# Mutating a minibinder against UPF0260 protein DFR28_101647

The target is the UPF0260 protein DFR28_101647 from Gammaproteobacteria, or possibly one domain of it. The binding site spans strands, loops and helices, mixing hydrophobic patches with many acidic side chains.

Target sequence: MNNSTPYWETKSLFEMSLQEWESLCDGCAKCCLSQLQDDETEQLVFTDVACDLLDDNTCRCTDYENRSVRVPRCVTMTPDNVHEAAEFAPPSCAYRLVLQGQPLADWHHLVSGSVATVHERGKSVRHRVRFEREVDEDSLQDYIVEWPAEAS

Starting minibinder, 92 residues: SRWRLPLFFIALGIVQNAPSPAEALRNARYLIRKYRFSADMVRRLLRFMAEHARKRGWDMEEYAREIEEDPGDRERLLELLERLYRRARARQ

Computed backbone of the complex, before any changes:
Amino acid sequence: MNNSTPYWETKSLFEMSLQEWESLCDGCAKCCLSQLQDDETEQLVFTDVACDLLDDNTCRCTDYENRSVRVPRCVTMTPDNVHEAAEFAPPSCAYRLVLQGQPLADWHHLVSGSVATVHERGKSVRHRVRFEREVDEDSLQDYIVEWPAEAS
Amino acid sequence: SRWRLPLFFIALGIVQNAPSPAEALRNARYLIRKYRFSADMVRRLLRFMAEHARKRGWDMEEYAREIEEDPGDRERLLELLERLYRRARARQ
């Protein structure tokens, strides 16, 4: 029986179709969280403060089509920015893992076969955020949280 | 405060979402000058802008080549940025 190697193990990020690219997103929604960066070390930390457009039950943007107009600083992960943008993704982000030559997490829907496992395994932000409209930006440091490193 | 907004990542978003090459370059100039981006940050941002512009049909391929070939201290990169901005504005 011939085996078929998954596309994310055989293709570079730059060889993927749009459908293949979009399927890599694990639905964790950590990319919708505000981040902070250390002045001296450049270390990145996440907060639990999410973009106002995030639906924290589905972990999907409520207006994905218009997000660039409504949230001018929103970064869309694309082949042309992935080398830079992946540095700001969680260690478990599929785009970051593939760029590093690492396997997808076992809870990733392409591995598990279910879009629910990211939530069931506690790997998404579902029901664990507050929103930018509730928080003064100068107070973001009070909302820093550790999201477990679950790469591989 | 030890913690600041991740300015380079914000810059990626702002230039990615700009409606034109001139607006992307204007936004980049502003952020680079205000927050004193290093030469490395400037080069990385300009490279992204060139790649992103190409995919939107904005002709910046010549500039991408110049960015990749420039060993680049900050002054030379800022001069390149100013030249790119003037050209983009002239095409409006």

Nothing here was measured: every structure and outcome is a computed prediction.

The binder's N-terminal loop lies along target L36 to D39, its first helix runs past target P72 to T76 and F88, and its third sits near target D80 and E84. Mutations are always in the binder, and each mutant is compared with the parent, the best design so far.

## W3→M + L5→Y

W3 rests on target L36, Q37, D38, V45, Q141 and I144, while L5 touches target E137. According to the prediction, the mutant holds the target about as well as the parent, which stays.

M3 no longer reaches target Q141 or I144, but Y5 hydrogen-bonds to target E137 and meets L140. Loss and gain may cancel.

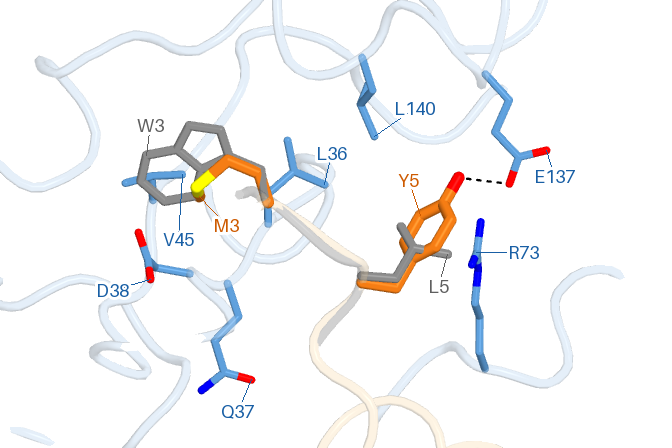
W3→M + L5→Y near target L36, V45, E137 and L140, with old side chains gray, new ones orange and target residues blue. Here and below, any dashes link polar atoms that lie close in one sampled model; the description keeps to bonds found in a majority of the models.

## Q16→Y + E51→A

Q16 lies against target T76 and hydrogen-bonds to its backbone; E51 grazes target D80. This mutant's predicted binding is weaker than the parent's.

Y16 only brushes target T78 and N81, and A51 has no lasting contact. The lost hydrogen bond is a plausible cause, though this pair cannot separate the two mutations.

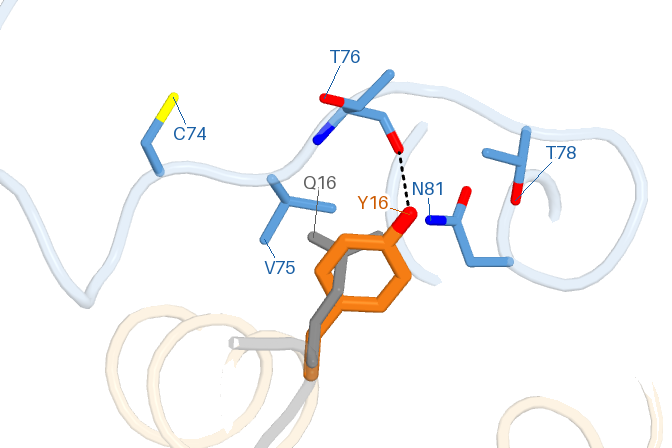
Q16→Y beside target T76, T78 and N81.

## R4→Y + K55→R

R4 pairs its backbone with target Q37 and forms a salt bridge with target D39. K55 leans on target D80. I read the prediction as a non-event for binding, so the parent stays.

Y4 keeps the backbone bond, which needs no particular side chain. Its salt bridge is gone, but R55 makes one with target D80, perhaps compensating.

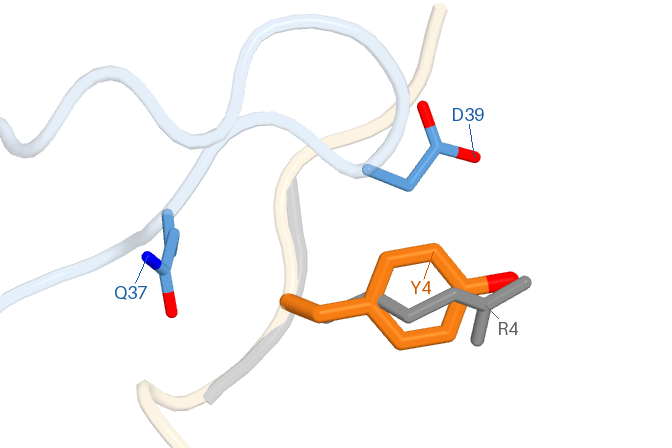
R4→Y beside target Q37 and D39.

## M41→Q

M41, in the third helix, has no steady contact with the target. The model finds the mutant no better or worse at binding, and it is set aside.

Q41 stays out of the interface too, which probably explains why a polar replacement matters so little.

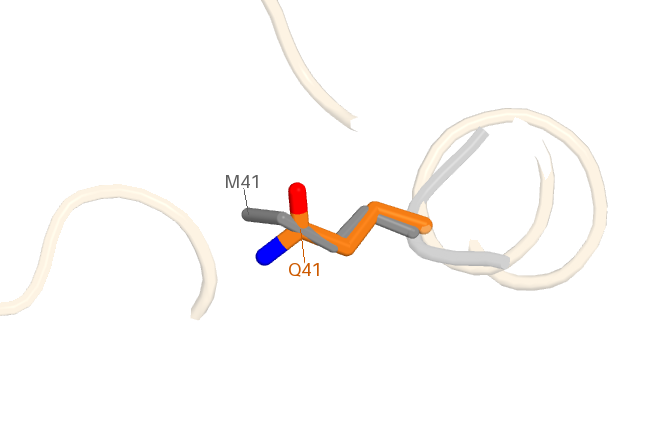
M41→Q, with no target residue close enough to draw.

## G13→F

G13, in the first helix, just skims target P72, R73, C74 and V75. Computed binding is far weaker than the parent's.

The binder shifts, F13 finds no stable contact, and binder F9 leaves target V75. Glycine has no side chain, and it likely lets the helix approach this loop more closely than a bulky ring allows.

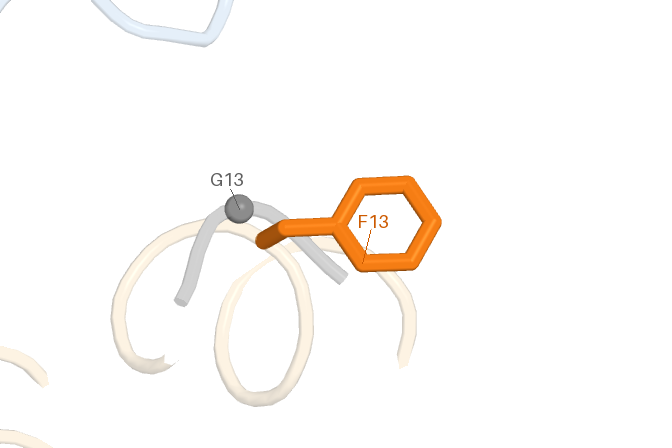
G13→F, with the old binder laid onto the new pose and no target residue near enough to draw.

## Q16→A

Here Q16, with its hydrogen bond to the backbone of target T76, changes alone. The prediction amounts to a loss for binding.

A16 no longer engages the target, and binder P6, F8 and F9 also shed contacts. Neither alanine nor tyrosine reproduces the bond, suggesting that glutamine's reach and amide group help seat the helix.

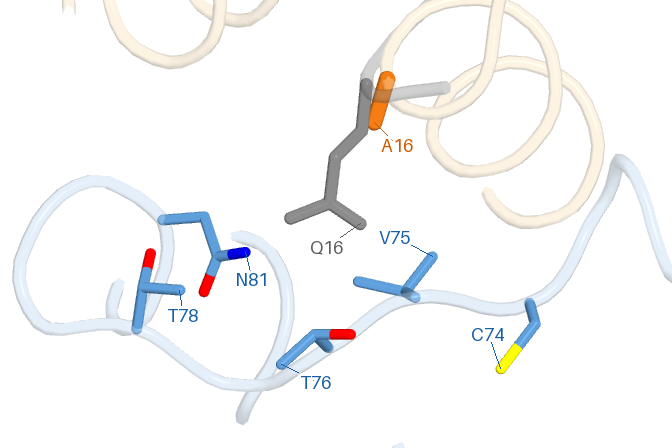
Q16→A beside target V75, T76 and T78.

## R44→H

R44, in the third helix, packs against target E84 and forms salt bridges with target E84 and E87. According to the prediction, the mutant is far better at holding the target. It becomes the parent.

H44 itself makes no steady contact. Instead, binder L12 moves from target E84 onto V75 and A85, and binder P6 picks up target Q37. Removing the long arginine may let the first helix settle onto more hydrophobic surface, though the contacts don't fully explain so large a gain.

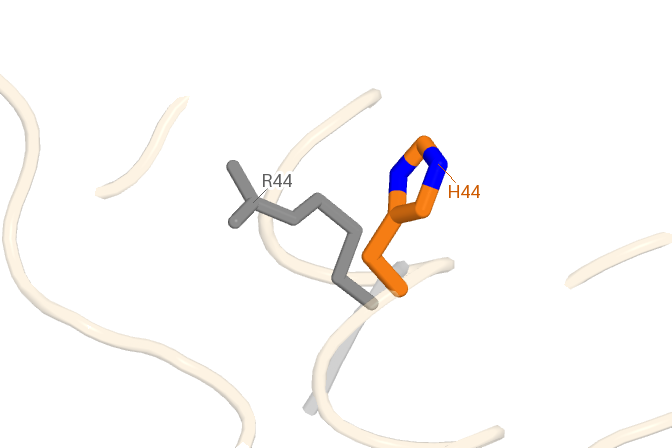
R44→H, with the old binder laid onto the new pose and no target residue within drawing range.

## W3→F + Y35→R

W3 still spans the patch from target L36 to I144. In this parent, the second helix's Y35 hydrogen-bonds to target R73 and packs against it and E137. The mutant's modelled binding is weaker.

The smaller F3 gives up target Q37 and Q141. R35 gains a salt bridge with target E137 but puts positive charge beside target R73. Lost packing, repulsion or both could be responsible.

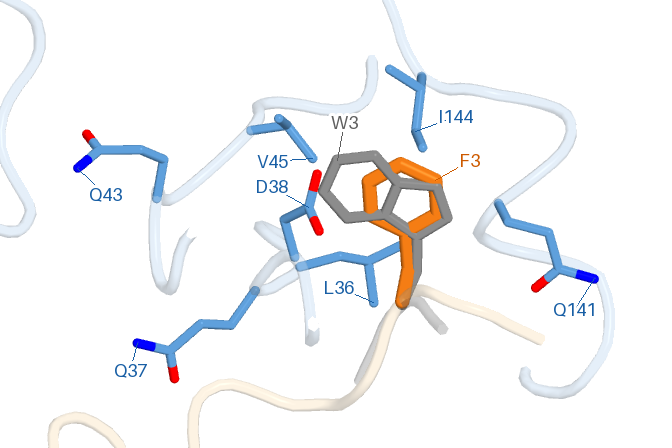
W3→F among target L36, V45, Q141 and I144.

## P6→L + Q16→A

P6 nestles against target Q35, Q37 and F88, and Q16 bonds to the backbone of target T76. I read this as a large predicted loss.

The model cannot place the binder with confidence, so there are no new contacts to interpret. Q16→A was already harmful in the earlier parent; losing proline's rigidity may add to the damage.

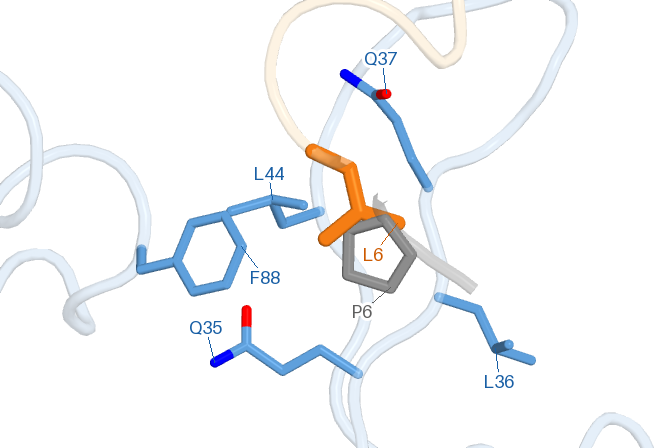
P6→L with target Q35, Q37 and F88.

## F8→I + G13→F

F8 lies on target F88, and G13 skims target P72 to V75. The mutant is predicted to hold the target far less well.

I8 touches target A85 and F88, but the pose shifts, F13 has no steady partner, and binder F9 loses those same target residues. This echoes G13→F alone, so bulk at 13 is the likelier culprit.

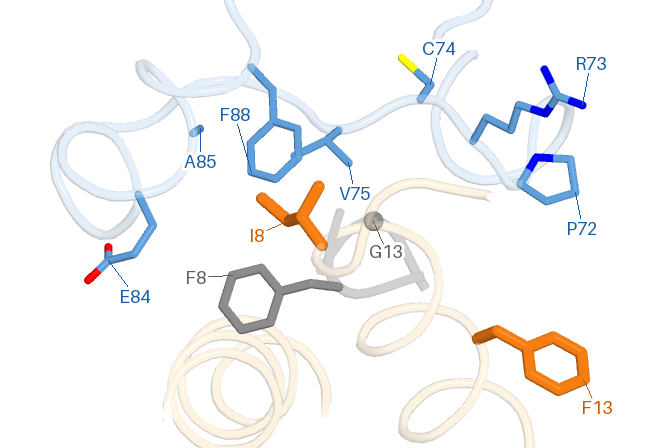
F8→I + G13→F with target P72 to V75, A85 and F88.

## S1→N

S1, at the binder's tip, only grazes target D39. Predicted binding is on par with the parent, which is retained.

N1 hydrogen-bonds to target Q141. A bond at an exposed, probably mobile chain end competes with water and may be worth little.

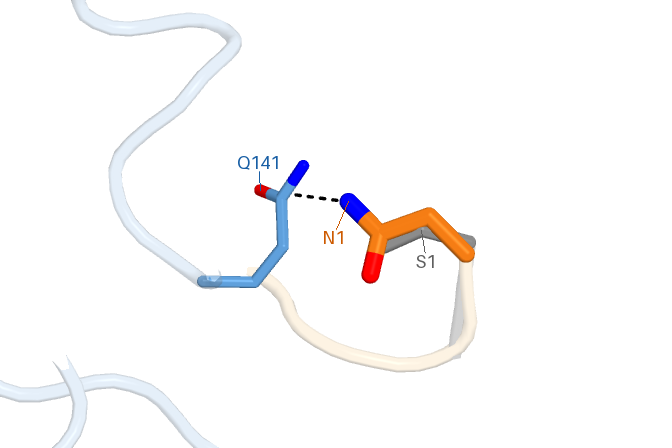
S1→N beside target Q141.

## F8→Y + I10→V

F8 contacts target F88, and I10 contacts target R73. The prediction is a gain for binding, and this mutant becomes the parent, keeping H44.

Y8 holds on to target F88 and adds E84, while the shorter V10 still meets target R73. The binder's N-terminal loop gains contacts too. Tyrosine plausibly suits a spot where aromatic and acidic surfaces meet, but neither mutation can be credited alone.

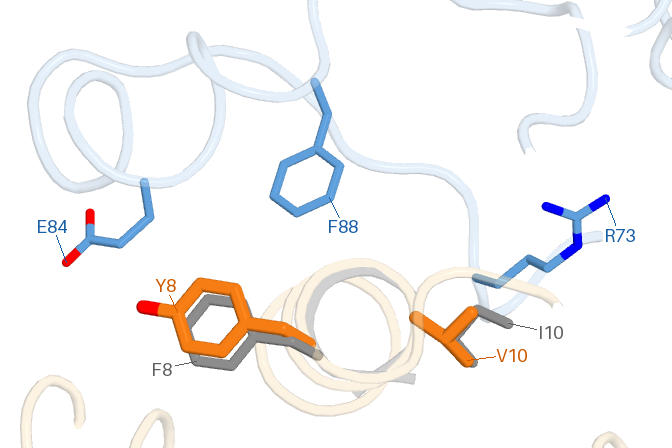
F8→Y + I10→V near target R73, E84 and F88.

## R2→M

R2 hydrogen-bonds to target D39 through its backbone. The model has the mutant binding no better or worse, so R2 stays.

M2 makes the same bonds, suggesting that the main chain does the work here.

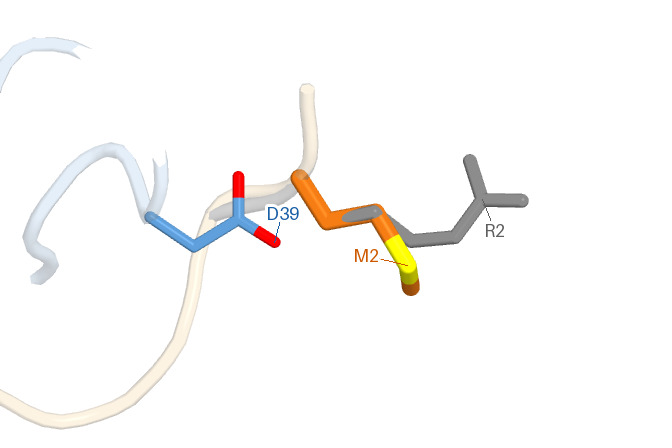
R2→M beside target D39.

## Y30→F

Y30, in the second helix, rests on target P72. Computed binding matches the parent's, and the mutation is not kept.

F30 packs the same way. The ring seems sufficient against proline, with no need for the hydroxyl.

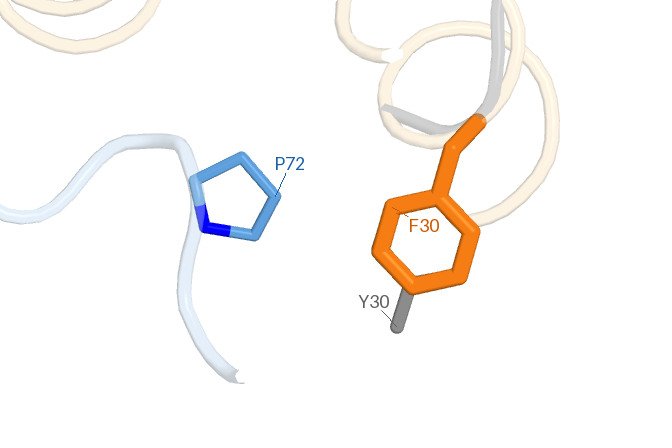
Y30→F against target P72.

## R2→A + F9→Y

R2 makes backbone bonds to target D39, while F9 sits among target V75, A85 and F88. This looks like a predicted draw, leaving the parent in place.

A2 preserves the bonds and Y9 the packing. That hydrophobic patch apparently tolerates a hydroxyl without rewarding it.

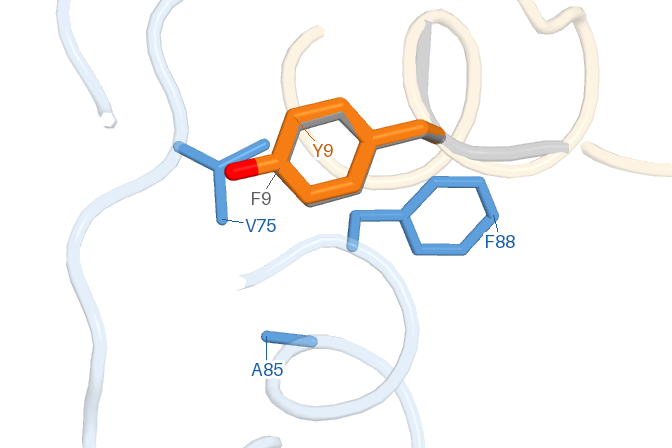
F9→Y among target V75, A85 and F88.

## S1→E + G13→A

In this parent, S1 hydrogen-bonds to target D38 and touches E40; G13 skims target P72 to V75. The predicted hold on the target is about unchanged, so neither mutation is adopted.

E1 merely brushes target D39, while A13 packs against target R73 and V75. There seems to be room for a methyl group where a phenyl ring was disruptive.

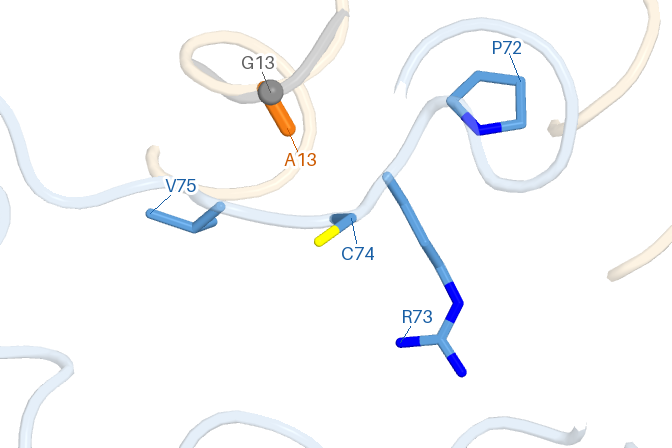
G13→A beside target P72, R73, C74 and V75.

## R4→H

R4 pairs with the backbone of target Q37 and touches D39, with no salt bridge in this parent. Modelled binding is level with the parent's, and R4 remains.

H4 keeps both contacts, as Y4 did, again pointing to the backbone as what matters.

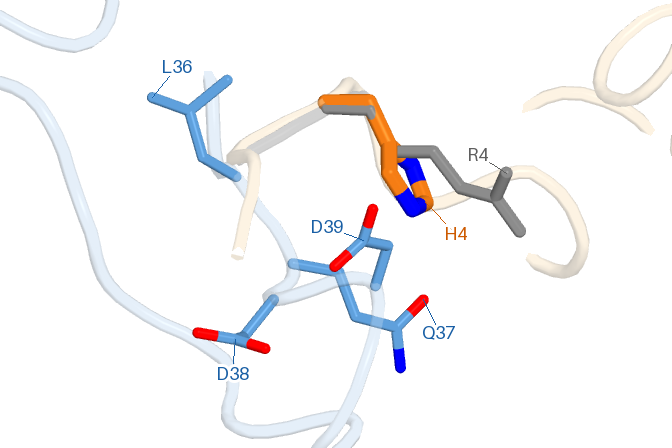
R4→H beside target Q37 and D39.

## The best design

The best design carries R44→H + F8→Y + I10→V. Its interface is confidently modelled, and it is predicted to bind far better than the starting design.

Final sequence: SRWRLPLYFVALGIVQNAPSPAEALRNARYLIRKYRFSADMVRHLLRFMAEHARKRGWDMEEYAREIEEDPGDRERLLELLERLYRRARARQ

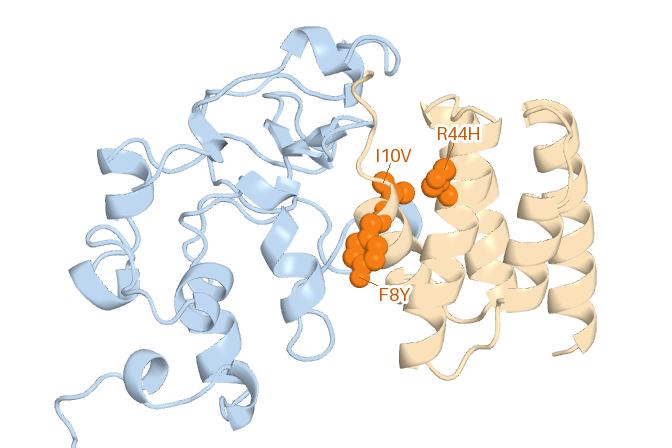
The final complex, with the target pale blue, the binder pale orange and side chains that differ from the start as orange spheres.

## What this target wants

The predictions favor an N-terminal loop whose backbone pairs with target D39 and Q37 through binder positions 2 and 4, where side chains can vary, as they can at 1. W3 covers the target's L36, V45 and I144 patch, and P6 fits against its Q35 and F88. Both are worth keeping, although neither was changed alone.

In the first helix, they favor aromatics at 8 and 9 against target F88, with Y8 and V10 preferred as a pair. L12 covers target V75 and A85, position 13 should stay glycine or alanine, and Q16 and N17 supply amides for the backbone of target P72 to T76.

In the second helix, either ring tried at 30 suits target P72, and Y35 bonds to target R73. Binder K34, R36 and K55 meet acidic target residues, though their individual contributions are untested.

The predictions argue against bulk at 13, losing the amide at 16, and combining a smaller ring at 3 with positive charge at 35. They also caution against prizing every salt bridge: the largest computed gain comes from replacing R44 with a histidine that makes no steady contact with the target.